Q: The target is the B12-binding N-terminal domain of human methionine synthase: QTDEWRNGPVEERLEYALVKGIEKHIIEDTEEARLNQKKYPRPLNIIEGPLMNGMKIVGDLFGAGKMFLPQVIKSARVMKKAVGHLIPFMEKEREETR

The starting antibody Fv, numbered sequentially along each chain, is: VH: EVQLVESGGGLVKPGGSLRLSCAASGFDLSSYTMHWVRQTPEKRLEWVATINNDGSKKYFPDSVKGRFTISRDNAKNSLYLQMNSLRAEDTAVYYCARARFGFFSDSGSDMDVWGQGTTVTVSS VL: DIVMTQTPLSLSVTPGQPASISCKSSQRLVDDDGIDYLNWYLQKPGQSPQLLIYYDSIRFSGVPDRFSGSGSGTDFTLKISRVEAEDVGVYYCMQSLEEPRTFGGGTKVEIK

A model of the two together, with the target as the first chain:
């Protein structure tokens, strides 16, 4: 495997990592997206945008018989890790709006 | 609003040279691997060059290797194809196309944006 | 190089009827991840190619759901469930598994 996918925009890297089940960079890339507050003013925007787009592709591949449960589990683990990184920031956002 | 526009095509004699340009708008070229793909008069599509996002890796099929070079100017959001030692079989419409992911790509959405094409005719 | 063979060369379809296009590769297009690296493009008259389907079965953004891709290994099929006038053009498959990226020879779809 090459690392050429690392050269693309963060949104495409997040989708790729979810589809391929790659955990190595998911926290780094999720944080890069979070720091772009012009595009992603709320952490939820990252979840509903590029992360959900990636999981939709995974779901469609699974439904088409192209991806099997072990690979789906890898993708779900990558998603869980990305969301886990965002949770503290989502909790801070809620506290600030109390 | 994402757009690629090729220019620089024309009529050239065998052995001649031509430089094609591709101007990108609506996205940052520096984030993408880019291709040149040509369409022959018989309507067959052939990949002819790839350059990664910073220009450090360039790749060509044997049919054009040594004759074509590819370059990019990310500051101008532009891609170039220098074609030397042109032959009749190089006659085609030349497209630039965007690769969504990396160079050798596991990318599923490779060539997701194409330009309108520029015509190159190599004839005596 | 991976050779991509499309059939038929042309196809004449009554509006509203289904169409089916075959693409066969000289090698398997699946990688370790189980994904088939096969794209479909449509070139409408007077236009450049546009991406329809990637990963064999995933519709690109904005592509109507009457287009579907299926198959695996070396045998792939693009189906149009109900052909409309705007679907006229030449369809190409392409493999993105390895270099050089190679295209099928094209299938022209016309309305009769």
């Amino acid at each position: 495997q090459t690392d050429e996918w690392r050269n693309g925009p963060v949104e495409e890297r997040l989708e790729y990592a979810l589809v391929k089940g790659i955990e190595k960079h998911i926290i780094e890339d999720t944080e890069e997206a979070r720091l772009n507050q012009k595009k992603y003013p709320r952490p939820l925007n990252i979840i509903e945008g590029p992360l959900m787009n990636g999981m939709k592709i995974v779901g469609d591949l699974f439904g088409a018989g192209k991806m099997f449960l072990p690979q789906v589990i890898k993708s779900a683990r990558v998603m869980k890790k990305a969301v886990g990184h965002l949770i503290p920031f989502m909790e801070k956002e809620r506290e600030e709006t109390r | 609003e994402v757009q690629l526009v090729e220019s620089g095509g024309g009529l050239v004699k065998p052995g001649g040279s031509l430089r094609l340009s591709c101007a990108a708008s609506g996205f940052d070229l520096s984030s993408y691997t880019m291709h040149w793909v040509r369409q022959t008069p018989e309507k067959r599509l052939e990949w002819v060059a790839t350059i990664n996002n910073d220009g450090s890796k360039k790749y060509f099929p044997d049919s054009v290797k040594g004759r074509f070079t590819i370059s990019r100017d990310n500051a101008k959001n532009s891609l170039y194809l220098q074609m030397n030692s042109l032959r009749a079989e190089d006659t085609a419409v030349y497209y630039c196309a965007r690769a969504r992911f990396g160079f050798f790509s596991d990318s599923g959405s490779d060539m997701d944006v194409w330009g309108q094409g520029t015509t190159v005719t190599v004839s005596s | 190089d991976i050779v991509m063979t499309q059939t038929p060369l042309s196809l004449s379809v009554t509006p509203g009827q289904p169409a089916s296009i075959s693409c066969k590769s000289s090698q398997r297009l699946v990688d370790d991840d189980g994904i088939d690296y096969l794209n479909w493009y449509l070139q409408k008259p007077g236009q450049s190619p546009q991406l329809l389907i990637y990963y064999d079965s995933i519709r690109f953004s904005g592509v109507p759901d009457r287009f579907s891709g299926s198959g695996s290994g070396t045998d792939f099929t693009l189906k149009i469930s109900r052909v409309e006038a705007e679907d006229v053009g030449v369809y190409y498959c392409m493999q993105s598994l390895e270099e050089p990226r190679t295209f099928g020879g094209g299938t022209k779809v016309e309305i009769k």

A: Every structure and binding effect here is computationally predicted, not measured.

Q: Is heavy F101->L/light D56->A tolerated without loss of affinity?

A: Yes, predicted affinity is about unchanged. The pose shifts, and heavy 101 trades packing against target E12 and Y16 for E4 and W5. Light-chain salt bridges to target K66 and K20 disappear, perhaps offset by new heavy-chain hydrogen bonds. The starting design remains the current lead.

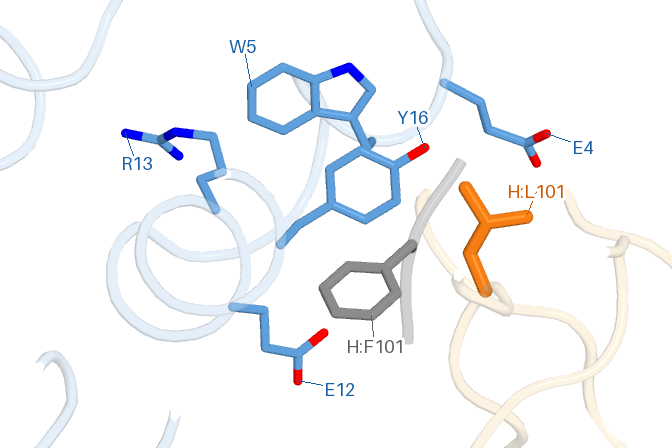
Heavy F101->L near target E4, W5, E12 and Y16, with the old side chain gray, the new orange and the target blue. These views use one predicted model apiece and draw its polar contacts as dashes; the discussion ignores those that don't recur across predictions.

Q: Does heavy N53->R/light D56->A improve binding?

A: No, a large regression is predicted, with no reliable pose. The original residues hydrogen-bond to target N7 and pair with K66. Since light D56->A also appears in the neutral mutant, suspicion falls on the bulky arginine.

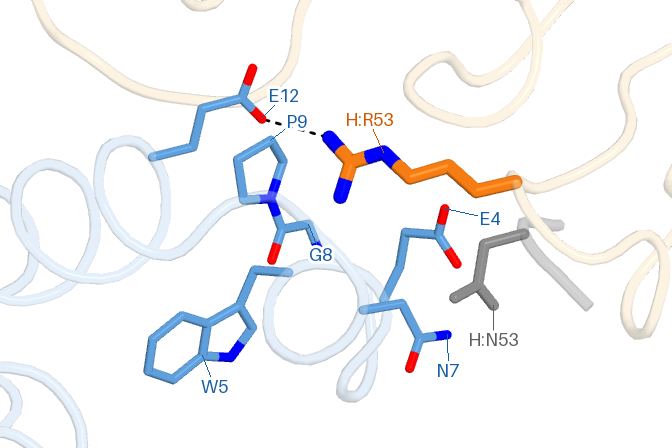
Heavy N53->R near target E4, W5 and N7.

Q: Should heavy S31->Q/heavy F101->P/light D56->A be avoided?

A: Yes, predicted binding drops sharply, and the placement becomes uncertain. Proline removes the ring lying against target E12 and Y16 and may distort CDR-H3, though its effect isn't isolated.

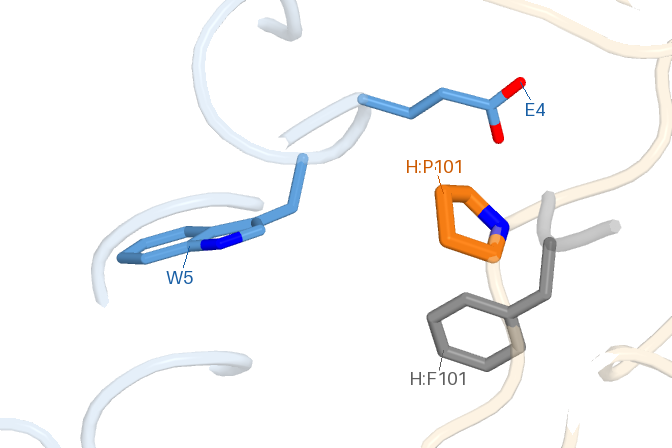
Heavy F101->P near target E4 and W5, with the old binder overlaid on the new pose.

Q: Is heavy G102->Y/light D33->R/light Y37->W tolerated?

A: No, much of the predicted affinity is lost, and no clear pose emerges. Target K20 loses its salt-bridge partner, light D33, and its hydrogen-bond partner, light Y37. Arginine might also repel that lysine.

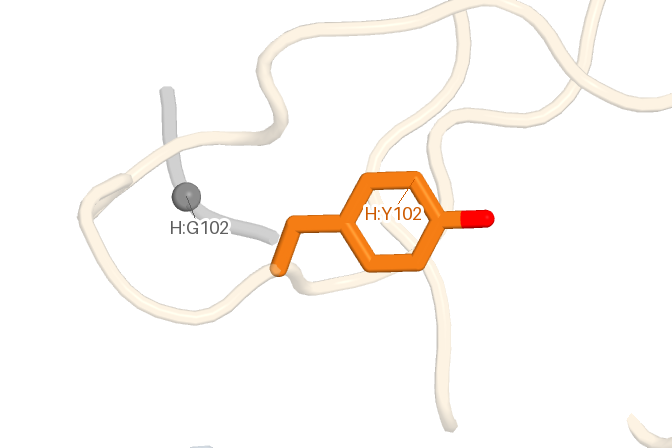
Heavy G102->Y, with the old binder overlaid on the new pose.

Q: Is heavy Y32->W/light G34->V/light S57->Y an improvement?

A: No, modelled binding is far worse. Heavy Y32 touches target P9 and hydrogen-bonds to E12, while the small light residues skirt target K66. Larger side chains may crowd both places, but there is no trustworthy pose to check.

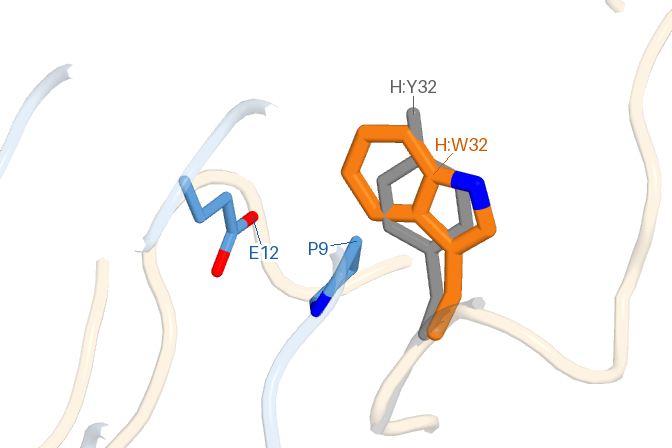
Heavy Y32->W near target P9 and E12, with the old binder overlaid on the new pose.

Q: Should heavy F103->L/light Y37->Q/light E99->L be avoided?

A: No, it boosts predicted binding and becomes the current lead. Heavy 103 leaves target E4, light 37 loses its hydrogen bond to target K20, and light 99 has no stable contact either way. Heavy D106 gains a salt bridge to target K20, which may help, but no single substitution can be credited.

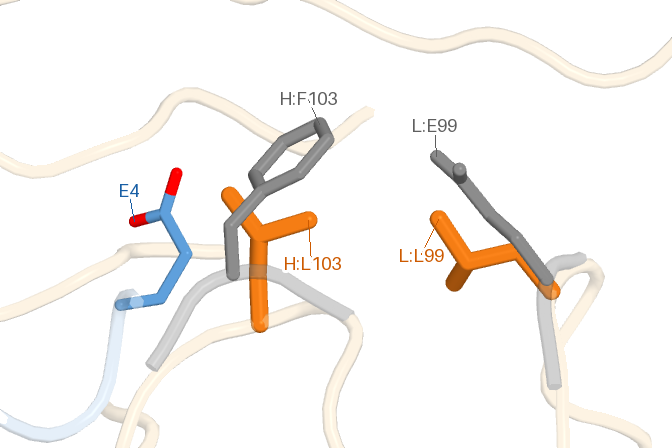
Heavy F103->L/light E99->L, with target E4.

Q: Does affinity survive heavy N52->H/light D31->Q/light G34->Q?

A: Not fully; it is predicted to fall. Histidine gains a hydrogen bond to target E4, but neutral light Q31 gives up a salt bridge to target K20, and heavy F101 stops packing against target E12 and Y16. Those losses plausibly outweigh the gain.

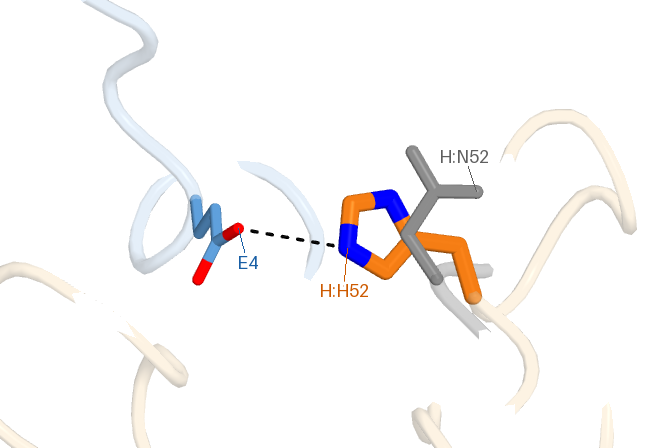
Heavy N52->H beside target E4.

Q: Does heavy K57->E/heavy D106->P improve binding?

A: No, predicted binding is neither better nor worse, so the current lead stays. Salt bridges to target E4 and K20 vanish, and heavy E57 faces a like charge. Proline's packing against target Y16 and K20, plus new CDR-H3 backbone hydrogen bonds to target E4, may compensate.

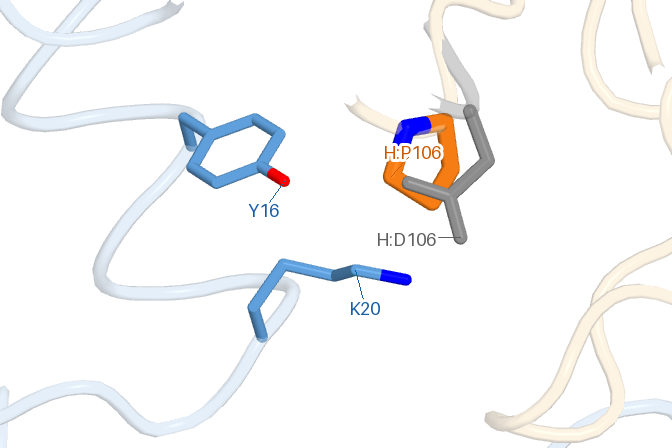
Heavy D106->P beside target Y16 and K20.

Q: Should heavy N52->H/heavy F104->N/light D31->E be avoided?

A: Yes, though predicted binding drops only slightly. Histidine again bonds to target E4, while heavy 104 loses a marginal contact there. Light E31 keeps its charge but not its salt bridge to target K20, and heavy D106 loses its bridge too, possibly explaining the dip.

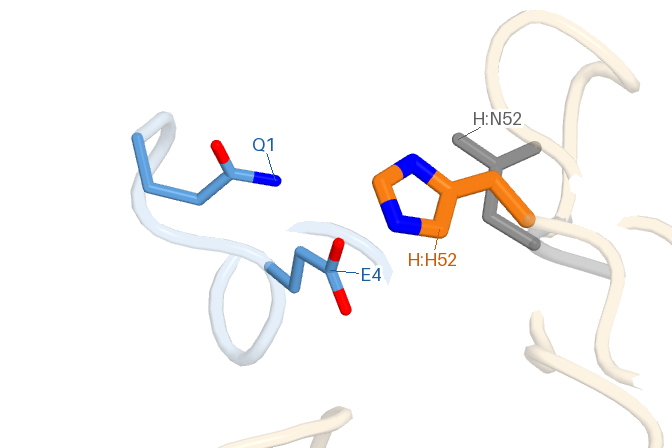
Heavy N52->H near target Q1 and E4.

Q: Is heavy S31->Q/heavy R100->Y/light Y55->D tolerated?

A: No, computed affinity falls steeply, leaving no dependable pose. Tyrosine cannot replace heavy R100's salt bridges to target E12 and E15, and light D55 puts a charge where a ring met the hydrophobic target I57 and L61. Either could be costly.

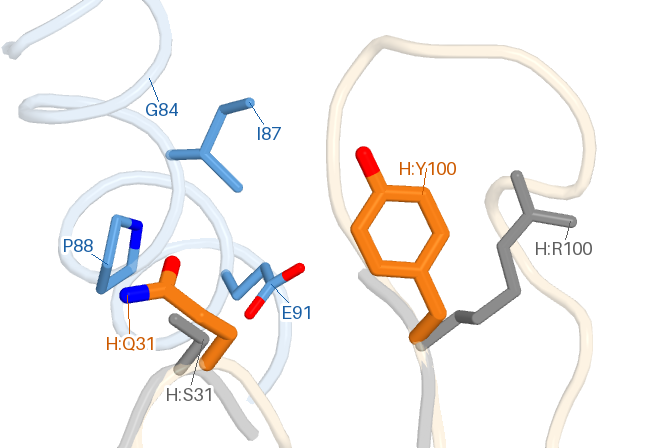
Heavy R100->Y/heavy S31->Q near target G84, I87, P88 and E91, with the old binder overlaid on the new pose.

Q: Is heavy S31->Q/heavy G108->D/light D33->E an improvement?

A: No, predicted binding is about level, and the current lead stands. Glutamine reaches target P9 as well as G8, light E33 keeps the bridge to target K20, and heavy D108 makes no lasting contact. A shifted pose adds heavy F101 contacts but costs hydrogen bonds from heavy Y32 and N53.

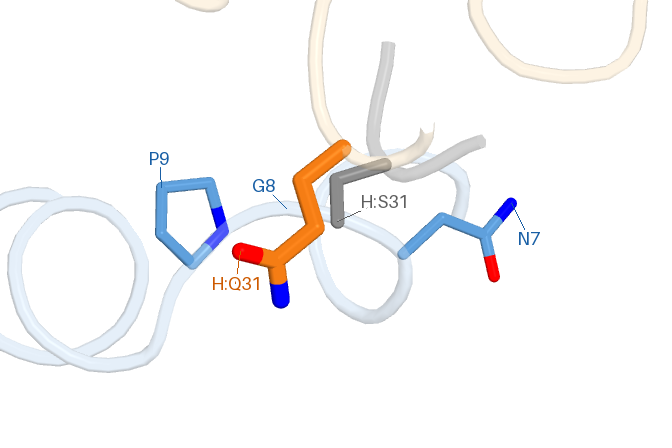
Heavy S31->Q beside target N7, G8 and P9.

Q: Should heavy S30->G/heavy S31->Q/heavy F101->L be avoided?

A: No, it slightly boosts predicted binding and becomes the current lead. The longer glutamine spans target G8 and P9, while leucine packs against target W5 as well as E12 and Y16. Heavy 30 has no stable contact, so the broader packing is the likelier explanation.

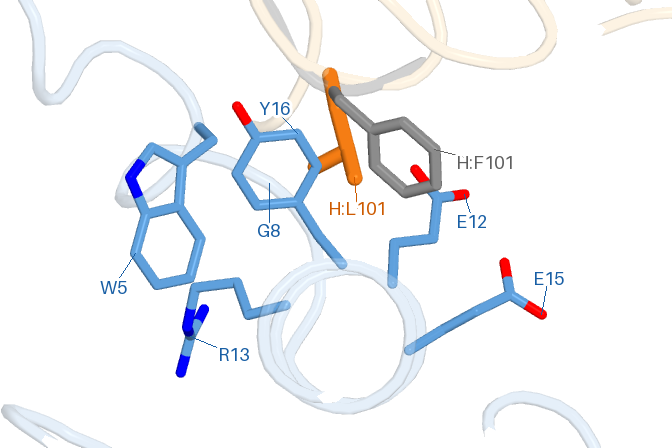
Heavy F101->L among target W5, E12 and Y16.

Q: Is heavy Q31->F/heavy L103->R/heavy D106->K tolerated?

A: No, predicted affinity declines. Phenylalanine keeps the target G8 and P9 contacts, and arginine finds target D3 and Y16. However, reversing heavy 106's charge removes its bonds to target Y16 and K20, and heavy K57 loses its bridge to target E4, which together may cost more.

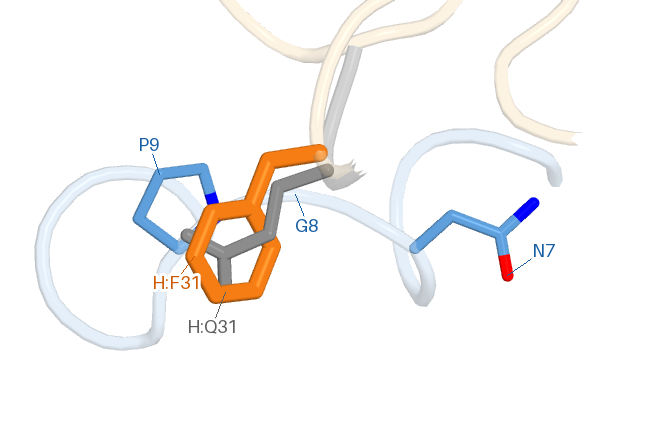
Heavy Q31->F beside target N7, G8 and P9.

Q: Does heavy L101->Y/light Y55->I improve binding?

A: No, it is predicted to be about equal and isn't carried forward. Tyrosine keeps leucine's packing and hydrogen-bonds to the backbone of target E12 and Y16. The smaller light I55 leaves target I57 and only grazes L61. The shifted pose gains CDR-H3 packing but loses salt bridges, apparently an even trade.

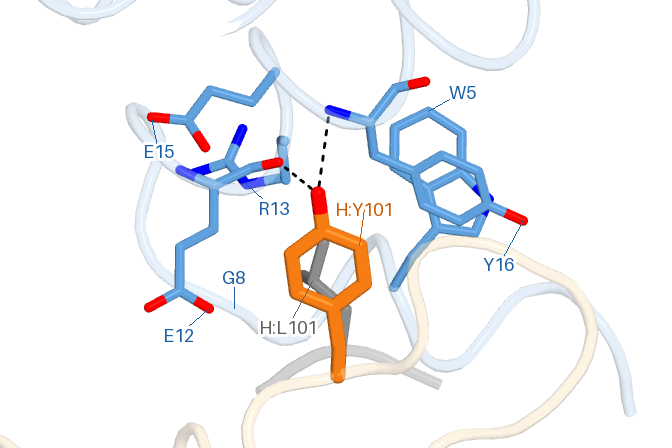
Heavy L101->Y among target W5, E12 and Y16.

Q: Should heavy D110->V/light D33->E be avoided?

A: No, it greatly boosts predicted binding and becomes the current lead. Light E33 retains the bridge to target K20. As the pose shifts, heavy L103 meets target Y16 and heavy L101's backbone bonds to target E12, which heavy Y32 releases. Heavy 110 has no stable contact before or after, so any effect is presumably indirect, perhaps through loop shape or reduced negative charge. Neither substitution is tested alone.

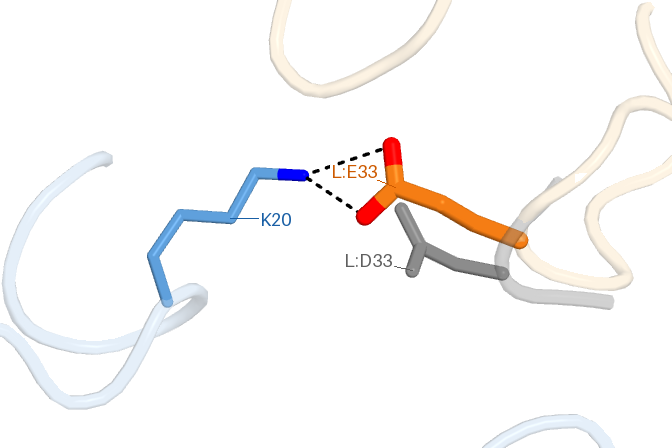
Light D33->E beside target K20, with the old binder overlaid on the new pose.

Q: Is heavy G30->S/heavy N53->R/heavy L101->F tolerated?

A: No, modelled affinity drops. Heavy 53's hydrogen bond moves from the backbone of target N7 to that of E4, and heavy 101's packing moves from target E12 to E4. Heavy K57's bridge to target E4 and heavy Q31's contact with target G8 disappear, possibly accounting for the drop.

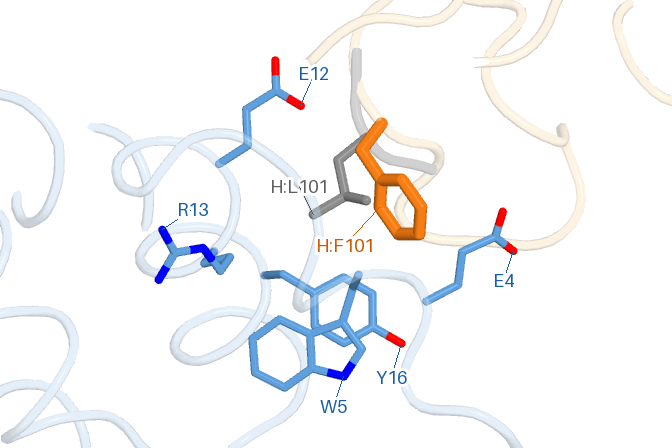
Heavy L101->F near target E4, W5, E12 and Y16.

Q: Is heavy L101->F/light L97->F an improvement?

A: No, a large regression is predicted. The pose shifts, and both heavy 101 and heavy L103 lose their packing against target Y16. Light 97 makes no stable contact either way. Leucine may suit heavy 101 better in this background, but phenylalanine serves in earlier leads, and light F97 could act indirectly.

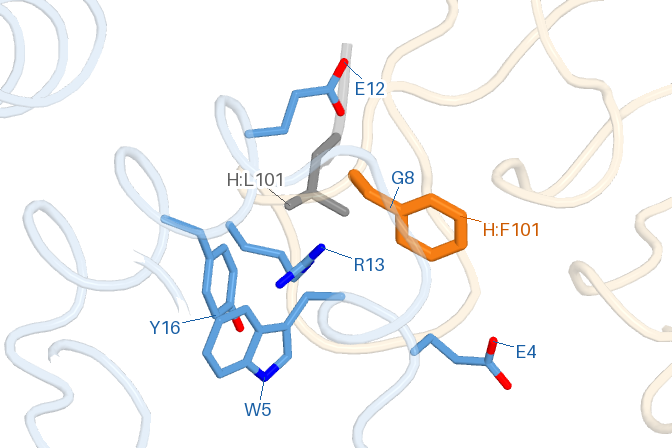
Heavy L101->F near target E4, W5, G8 and Y16.

Q: Which design comes out best?

A: The one carrying heavy S30->G/S31->Q/F101->L/F103->L/D110->V and light D33->E/Y37->Q/E99->L. It has a confidently modelled interface and is predicted to bind far better than the start: VH: EVQLVESGGGLVKPGGSLRLSCAASGFDLGQYTMHWVRQTPEKRLEWVATINNDGSKKYFPDSVKGRFTISRDNAKNSLYLQMNSLRAEDTAVYYCARARLGLFSDSGSVMDVWGQGTTVTVSS VL: DIVMTQTPLSLSVTPGQPASISCKSSQRLVDDEGIDQLNWYLQKPGQSPQLLIYYDSIRFSGVPDRFSGSGSGTDFTLKISRVEAEDVGVYYCMQSLELPRTFGGGTKVEIK

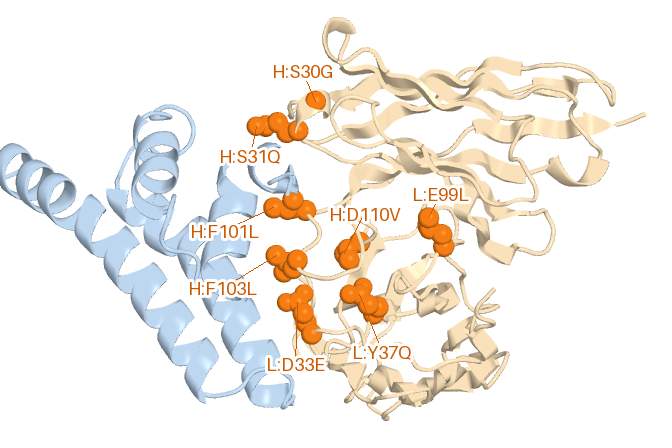
The final complex, with the target pale blue, the binder pale orange and the changed side chains as orange spheres.

Q: What does this target want from a binder?

A: The predictions favor a hydrophobic CDR-H3, with heavy L101 against target W5, E12 and Y16, heavy L103 against target Y16 and I57, and heavy F104 against target K20 and L61. Light I58 adds nonpolar cover for target I57 and L61. Heavy Q31, Y32 and N53 supply packing and a hydrogen bond along the target's N7 to P9 stretch.

Around these, they favor complementary charges: basic heavy K57 and R100 for target E4 and E15, and acidic light E33 and D36 for target K20 and K66. Uncharged valine at heavy 110 accompanies the largest gain.

They disfavor mutants that put positive charges near target K20, arginine at heavy 53, proline at heavy 101, or extra bulk at heavy 32 or 102, as well as the one that neutralizes heavy R100 while adding an acid at light 55. Because every mutant combines substitutions, these single-position preferences remain inferences.